The target is a polyketide cyclase from an unclassified Oleiphilus, possibly just one domain of it.

Target sequence: MSVNTIKMKQIFNAPVSEVFATLSDHNTFGKICGINMSRVVDGADGANGLGSVREIKIGILPGFEETITEFKPDEFIQYKITKGSPIKNHVGELRFSEEGGATTLDYTIELESKIPLTTSIISKGLEQGISKGLQKYAQSL

Starting binder: MSAREEAEAVKAIASYAAVIAVRLGKDDPELGKELIRALRREVMRYVNESKVLSEEEKRELRRELERVFRQAMSMLN

Computed backbone of the complex, before any changes:
Amino acid sequence: MSVNTIKMKQIFNAPVSEVFATLSDHNTFGKICGINMSRVVDGADGANGLGSVREIKIGILPGFEETITEFKPDEFIQYKITKGSPIKNHVGELRFSEEGGATTLDYTIELESKIPLTTSIISKGLEQGISKGLQKYAQSL
Amino acid sequence: MSAREEAEAVKAIASYAAVIAVRLGKDDPELGKELIRALRREVMRYVNESKVLSEEEKRELRRELERVFRQAMSMLN
């Protein structure tokens, strides 16, 4: 069993309400991170909020789904893979804080798999792709 | 874990890793191809060594995985 933890930090020169609204929108988040992602189930208290589900598509293959399991506006988002996942304990967490009109995101992803190379490749790719996307978004502000 | 659950889990993780390998190879196709080849070897070894899958289930799963890896490799040109 192999466990990987990805930790990313990005600072945005924008208020937390703006950054949170952007990164909590599943379709927009996917575009920022370069991931083919779309919301397929709306949340109870907001389309992108608690209980909402997004599908990640992988070419013509069946994708997998991530569900928002915690949602605290302007503060915190937690998601878990809830369909099609071979990865035990695959959890993503986005923590937002604001200081001096700027927003800091602390984004962690934990994943675990019985096939170590798959875990390593996925972790490396997620870290690189997400960090690049977030940095580019931050630069556009 | 049941045979169905194991087969689905292997397909999902292999597909996810393959897509990521293609993305990592966007600006370095030889790296992407190397990752796909290594990924294929490790995944097929895992399948071959499974104590949950029957021999027929292993054959079918390997066929499906070959399609995944062939598609990923073709995306790297």

All structures and binding outcomes here are computed predictions, and none has been tested experimentally.

## Round 1

Putting threonine in place of Ile13 and isoleucine in place of Val19, both in the binder's first helix, has a neutral predicted effect on binding. Thr13 trades packing against the target's Pro86, Ile87, Thr118 and Ile122 for Ile115, while the larger Ile19 reaches beyond target Ile58 to Leu61 and Phe64. Losses and gains may cancel, and the starting design remains the baseline.

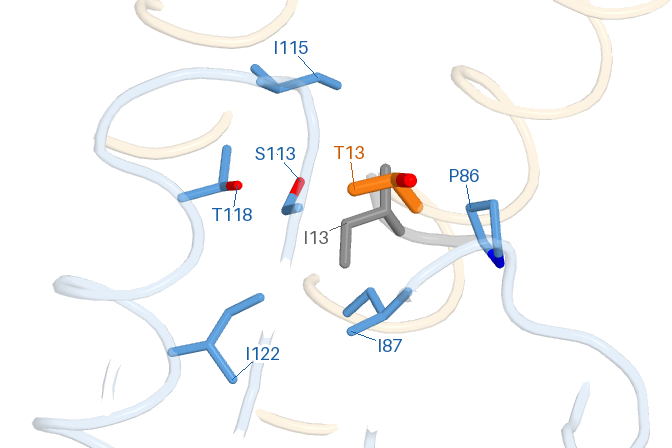
Threonine in place of Ile13 near target Pro86, Ile87 and Ile115, with the old side chain gray, the new one orange and target residues blue. Dashes in these pictures mark polar contacts in a single prediction; the text follows the consensus of the predictions, so the two can differ.

## Round 2

Asparagine in place of Ile13, serine in place of Ala38, glutamine in place of Glu42 and tyrosine in place of Gln71 loosen the binder's predicted hold. No reliable pose emerges. Putting a polar amide into Ile13's largely hydrophobic site is a plausible cost, though the other edits could share the blame.

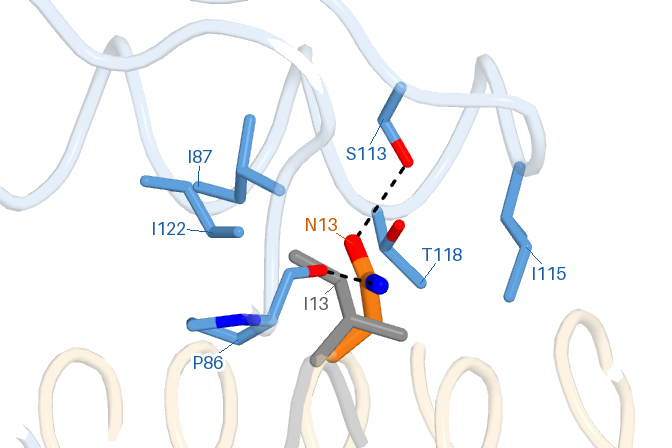
Asparagine in place of Ile13, with target Pro86, Ile87, Thr118 and Ile122.

## Round 3

A variant with tryptophan in place of Ala38 and phenylalanine in place of Gln71 is predicted to bind far less avidly than the baseline. The original residues, in the second and third helices, only graze target Leu117 and Ile60, respectively. Large rings may not fit there, but the docking is too uncertain to show a clash.

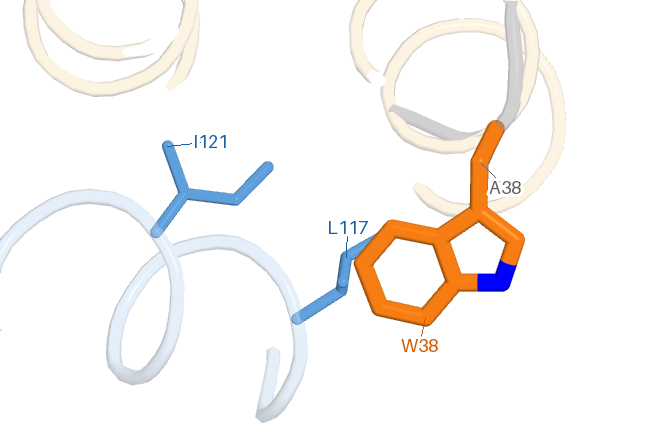
Tryptophan in place of Ala38, overlaid on the earlier pose beside target Leu117 and Ile121.

## Round 4

Glutamate in place of Leu35, with phenylalanine in place of Glu42, seems to hurt modelled binding badly. In the baseline these second-helix residues rest on target Ile121 and Leu117, respectively. The variant has no convincing placement, and I suspect the cost of pressing a carboxylate against Ile121, although neither edit is tested alone.

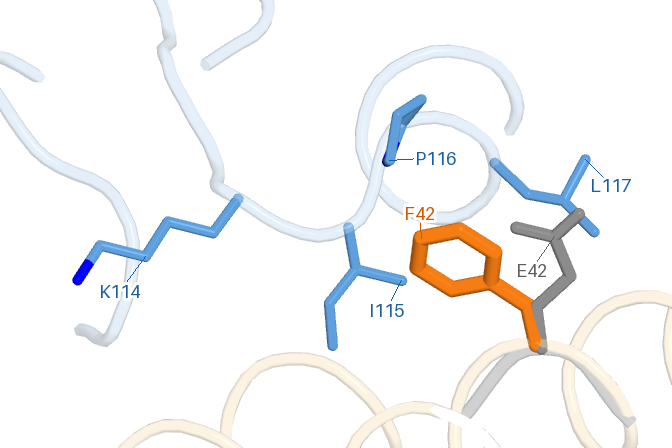
Phenylalanine in place of Glu42, overlaid on the earlier pose near target Pro116 and Leu117.

## Round 5

With phenylalanine in place of Leu24 and isoleucine in place of Tyr46, the prediction is probably a worse binder. Leu24 lies against the target helix at Lys124 and Gly125, and Tyr46 covers the target loop at Lys114 and Ile115. Isoleucine may cover that loop less well than a ring, but no dependable pose is available to check.

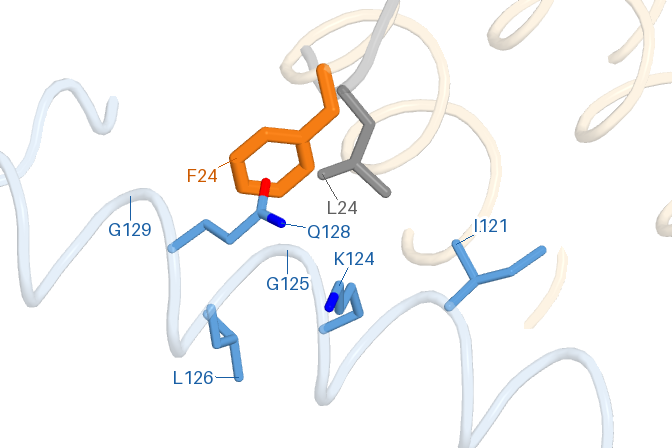
Phenylalanine in place of Leu24, overlaid on the earlier pose near target Lys124 and Gly125.

## Round 6

The predicted effect of lysine in place of Ala9, glycine in place of Ala21, serine in place of Ala38 and proline in place of Leu39 is detrimental. The alanines hardly meet the target, whereas Leu39 sits on its Thr118 and Ile121. Proline and glycine both tend to destabilize helices, which could explain why the variant fails to dock convincingly.

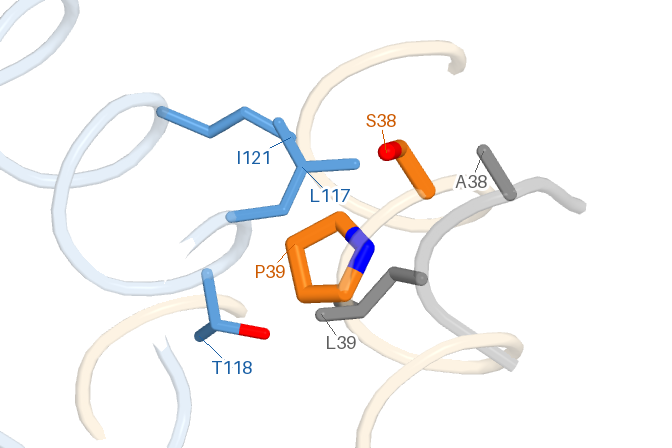
Proline in place of Leu39 and serine in place of Ala38, with target Leu117, Thr118 and Ile121.

## Round 7

Tyrosine in place of Leu24 and leucine in place of Glu42 leave the predicted hold about as it was. Tyr24 hydrogen-bonds to the backbone of target Cys33 and lies along Gly125, Leu126 and Gly129, while Leu42 adds target Thr118 to Leu117. However, the binder shifts and its Ala12 and Ile13 leave target Pro86, perhaps offsetting the gains. The baseline stands.

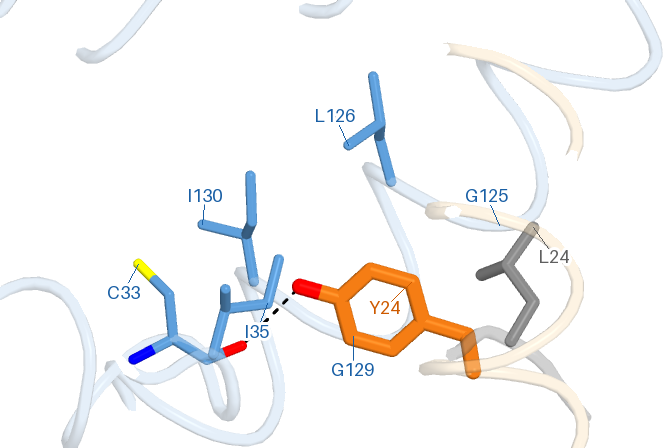
Tyrosine in place of Leu24 near target Cys33, Gly125 and Leu126, with the old binder overlaid on the new pose.

## Round 8

With isoleucine in place of Ala12, glutamine in place of Tyr16, valine in place of Ala17 and methionine in place of Val68, the binder is expected to bind much less avidly. No trustworthy pose results. Tyr16's ring, which met target Phe64, is gone, and branched side chains may crowd the spots where Ala12 met target Pro86 and Ala17 met Thr118 and Ile122.

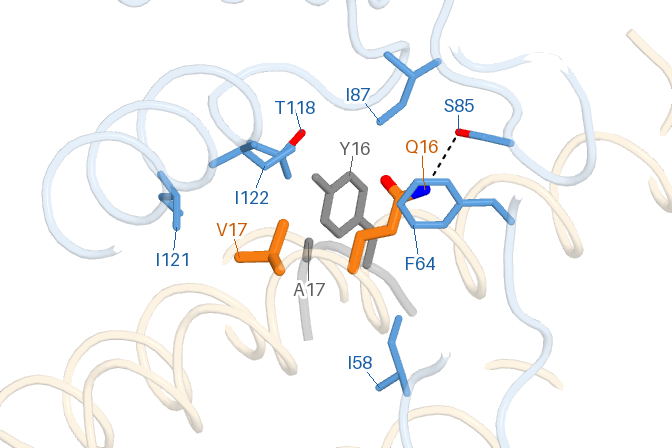
Glutamine in place of Tyr16 and valine in place of Ala17, with target Phe64, Thr118 and Ile122.

## Round 9

Tyrosine in place of Ala18, with leucine in place of Arg23, seems to help predicted binding greatly. Ala18 had no stable contact, but Tyr18 reaches target Ile58 and Leu61. Arg23 only brushed target Gly34 and Ile35, whereas Leu23 nestles against Ile35, Leu126 and Gly129. Both edits plausibly bury hydrophobic surface that was going unused.

The binder also resettles, gaining a hydrogen bond from its Tyr16 to target His90 and a salt bridge from its Asp27 to target Lys136. This variant becomes the baseline.

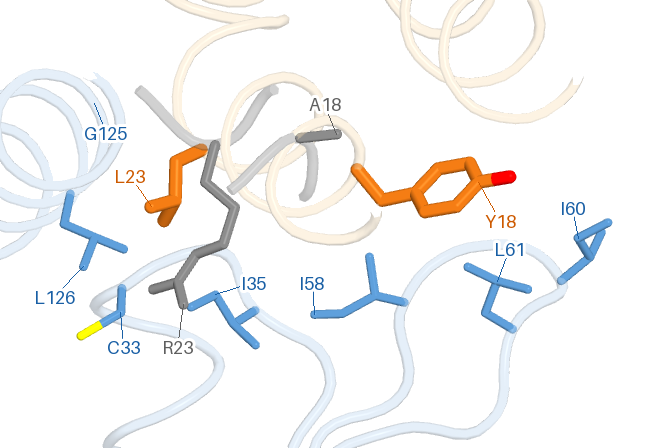
Leucine in place of Arg23 and tyrosine in place of Ala18 near target Ile35, Ile58, Leu61 and Leu126, with the old binder overlaid on the new pose.

## Round 10

Glutamine in place of Ile13, alanine in place of Val19, glycine in place of Ala38 and methionine in place of Gln71 probably give a far worse binder in the model. Gln13 hydrogen-bonds to target Ser113 and the Lys114 backbone but abandons Ile87, Ile115, Thr118 and Ile122. As the pose shifts, binder positions 19, 38 and 71 lose target Ile58, Ile121 and Ile60, respectively. The new hydrogen bonds apparently cannot repay so much lost packing.

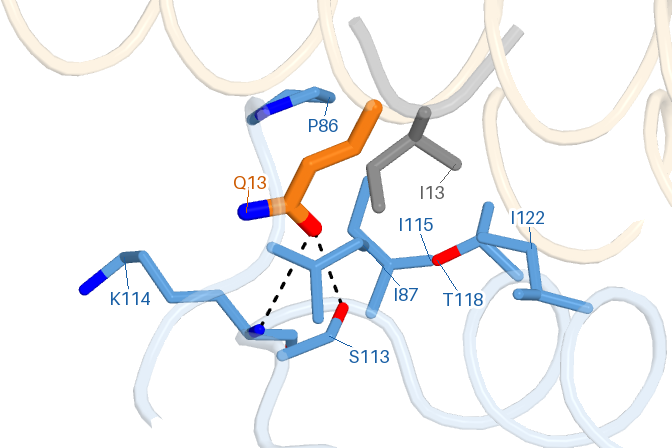
Glutamine in place of Ile13, with target Pro86, Ser113 and Lys114.

## Round 11

The computed effect of glycine in place of Val22, serine in place of Leu24, tryptophan in place of Glu42 and glutamate in place of Tyr46 is strongly detrimental. Ser24 all but loses target Gln128, Glu46 keeps target Ile115 but drops Pro116, and Trp42 finds nothing beyond target Leu117. Thinner packing and a helix weakened by Gly22 may both contribute.

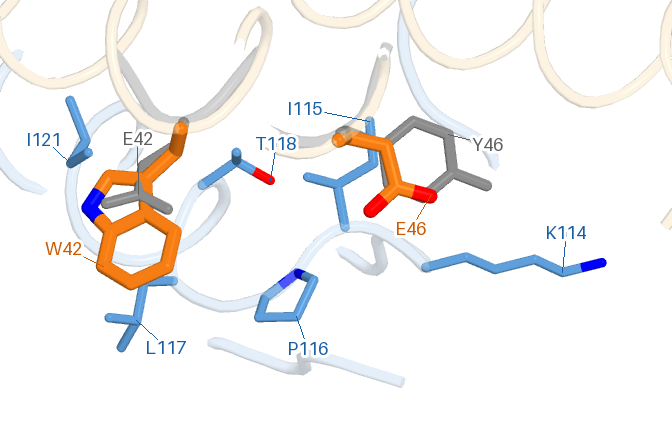
Tryptophan in place of Glu42 and glutamate in place of Tyr46, with target Ile115, Pro116 and Leu117.

## Round 12

Methionine in place of Ile13, tryptophan in place of Leu31, valine in place of Leu35 and arginine in place of Glu42 leave the modelled hold essentially unchanged. Met13 keeps most of isoleucine's partners, and Val35 still meets target Ile121. Trp31 and Arg42 hydrogen-bond to the target backbone at Lys124 and Pro116, respectively. The contacts do not explain why this brings no gain, and the edits are not kept.

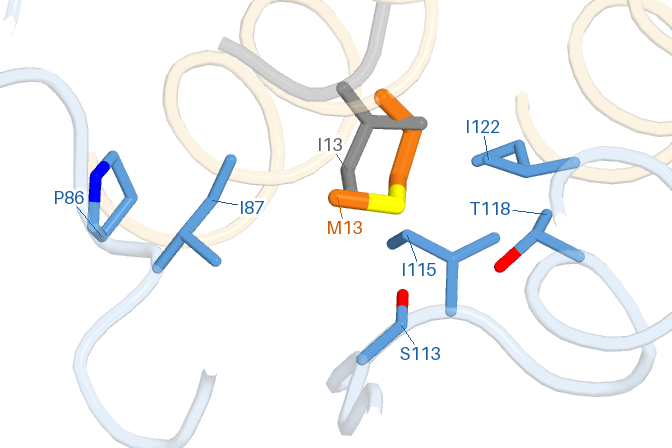
Methionine in place of Ile13, with target Ile87, Ser113, Ile115 and Thr118.

## Round 13

A variant with methionine in place of Ser15, phenylalanine in place of Tyr16, isoleucine in place of Leu23 and glutamate in place of Asp27 is predicted to bind about as well as the baseline, which stays. Phe16 keeps its packing but loses the hydrogen bond to target His90, suggesting the ring matters more than the hydroxyl, unless Met15's contact with target Leu61 compensates. Ile23 occupies leucine's site, and Glu27 preserves the salt bridge.

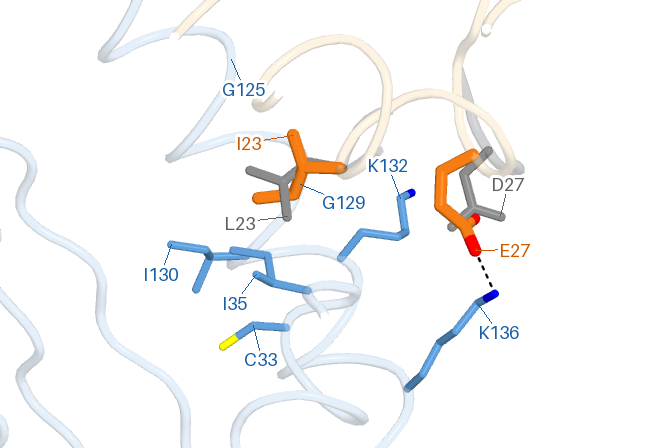
Isoleucine in place of Leu23 and glutamate in place of Asp27, with target Ile35, Ile130, Lys132 and Lys136.

## Round 14

Serine in place of Leu23, with threonine in place of Tyr46, seems to hurt predicted binding. Ser23 loses target Leu126 and only skims Ile35 and Gly129, while Thr46 retains target Ile115 without Pro116. Both small polar side chains probably leave hydrophobic surface uncovered.

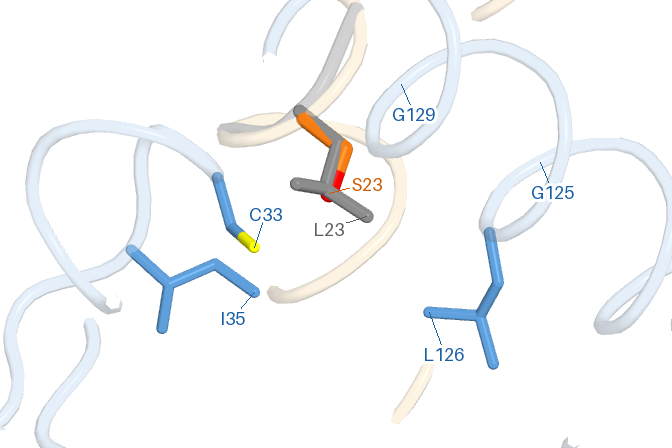
Serine in place of Leu23, with target Ile35, Leu126 and Gly129.

## Round 15

Leucine in place of Val10, threonine in place of Ile13, lysine in place of Gly25 and phenylalanine in place of Tyr46 probably make a better binder in the model. Thr13 gives up target Ile87 and Ile122 but hydrogen-bonds to Ser113 while staying on Ile115 and Thr118. Leu10 and Phe46 keep their predecessors' contacts, and the binder's Ala9 joins them on target Ile115. Lys25 makes no lasting contact but may steady its helix.

Thr13 also appeared in the neutral first round, so it cannot simply take the credit. All four edits enter the baseline.

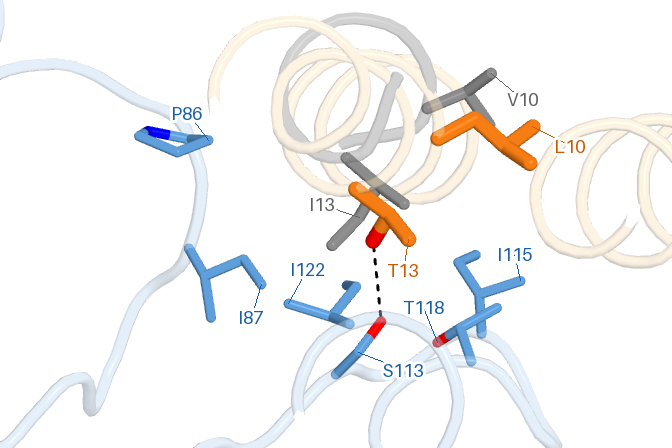
Threonine in place of Ile13 and leucine in place of Val10, with target Ser113, Ile115 and Thr118.

## Round 16

Methionine in place of both Leu23 and Glu42 has a neutral predicted effect, so the baseline stays. Met23 extends beyond target Ile35 and Leu126 to Cys33, Gly129 and Ile130, and Met42 remains on target Leu117, but the binder's Val22 loses target Ile58. Leucine apparently fills the site at position 23 well enough already.

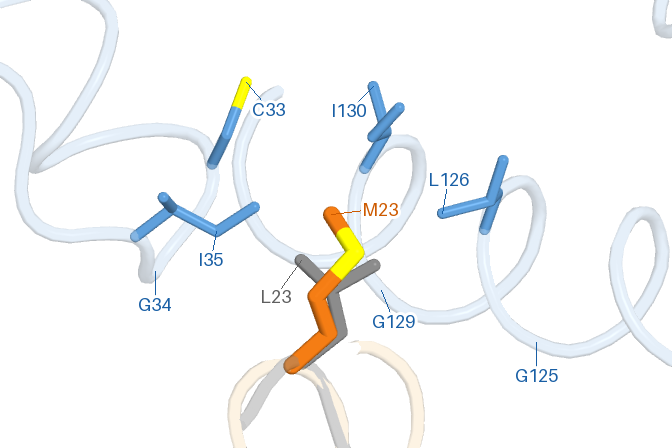
Methionine in place of Leu23, with target Cys33, Ile35, Leu126 and Ile130.

## Round 17

Phenylalanine in place of Thr13, tryptophan in place of Leu35, lysine in place of Glu42 and glutamine in place of Met75 leave the predicted hold far looser, with no credible pose. Phe13 cannot make threonine's hydrogen bond to target Ser113 and may be too bulky there, as may Trp35 against target Ile121 and Lys124. The individual costs cannot be separated.

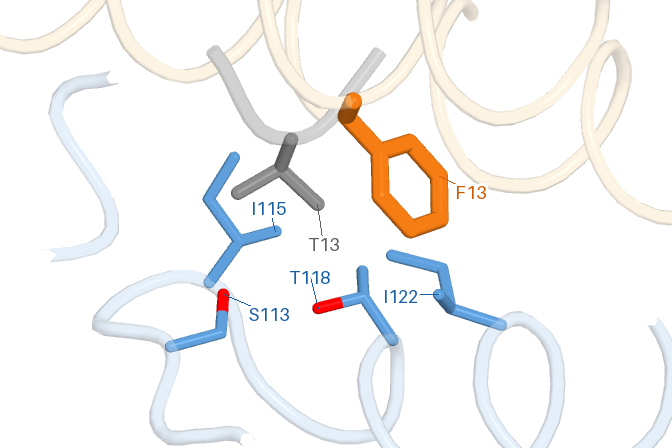
Phenylalanine in place of Thr13, with target Ser113, Ile115, Thr118 and Ile122.

## What the target favors

The best design combines the edits of rounds 9 and 15. It has a confidently modelled interface and is predicted to bind far better than the start.

Final binder: MSAREEAEALKATASYAYVIAVLLKKDDPELGKELIRALRREVMRFVNESKVLSEEEKRELRRELERVFRQAMSMLN

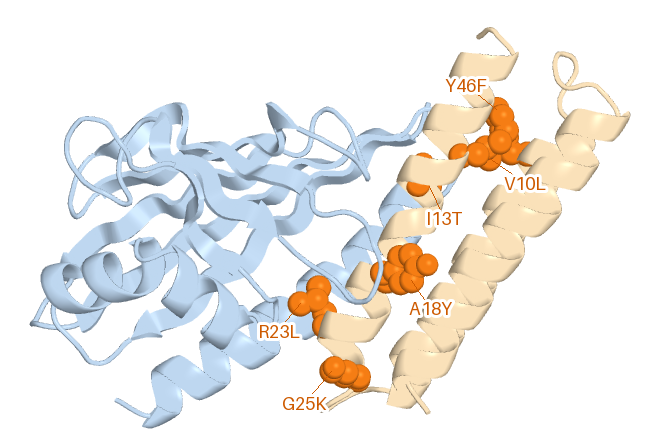
The final complex, with the target pale blue, the binder pale orange and side chains that differ from the start as orange spheres.

The predictions favor broad hydrophobic coverage by the binder's first two helices. The largest gain pairs tyrosine at binder position 18, against target Ile58 and Leu61, with leucine at 23, against target Ile35 and Leu126. Isoleucine or methionine also seems to serve at 23. Aromatic rings are favored at 16, beside target Ile87 and His90, and at 46, over target Ile115 and Pro116.

Position 13 accommodates threonine, isoleucine or methionine. Aliphatic residues at 35 and 39 cover the target helix around Ile121, and an acidic residue at 27 pairs with target Lys136. Position 42 tolerates varied chemistry with no evident gain.

Because every round combines edits, the warnings are inferences. The predictions disfavor small polar residues at 23 and 46, amides or a bulky ring at 13, glutamate or tryptophan at 35, replacing the alanine at 38, and proline or glycine within the binding helices.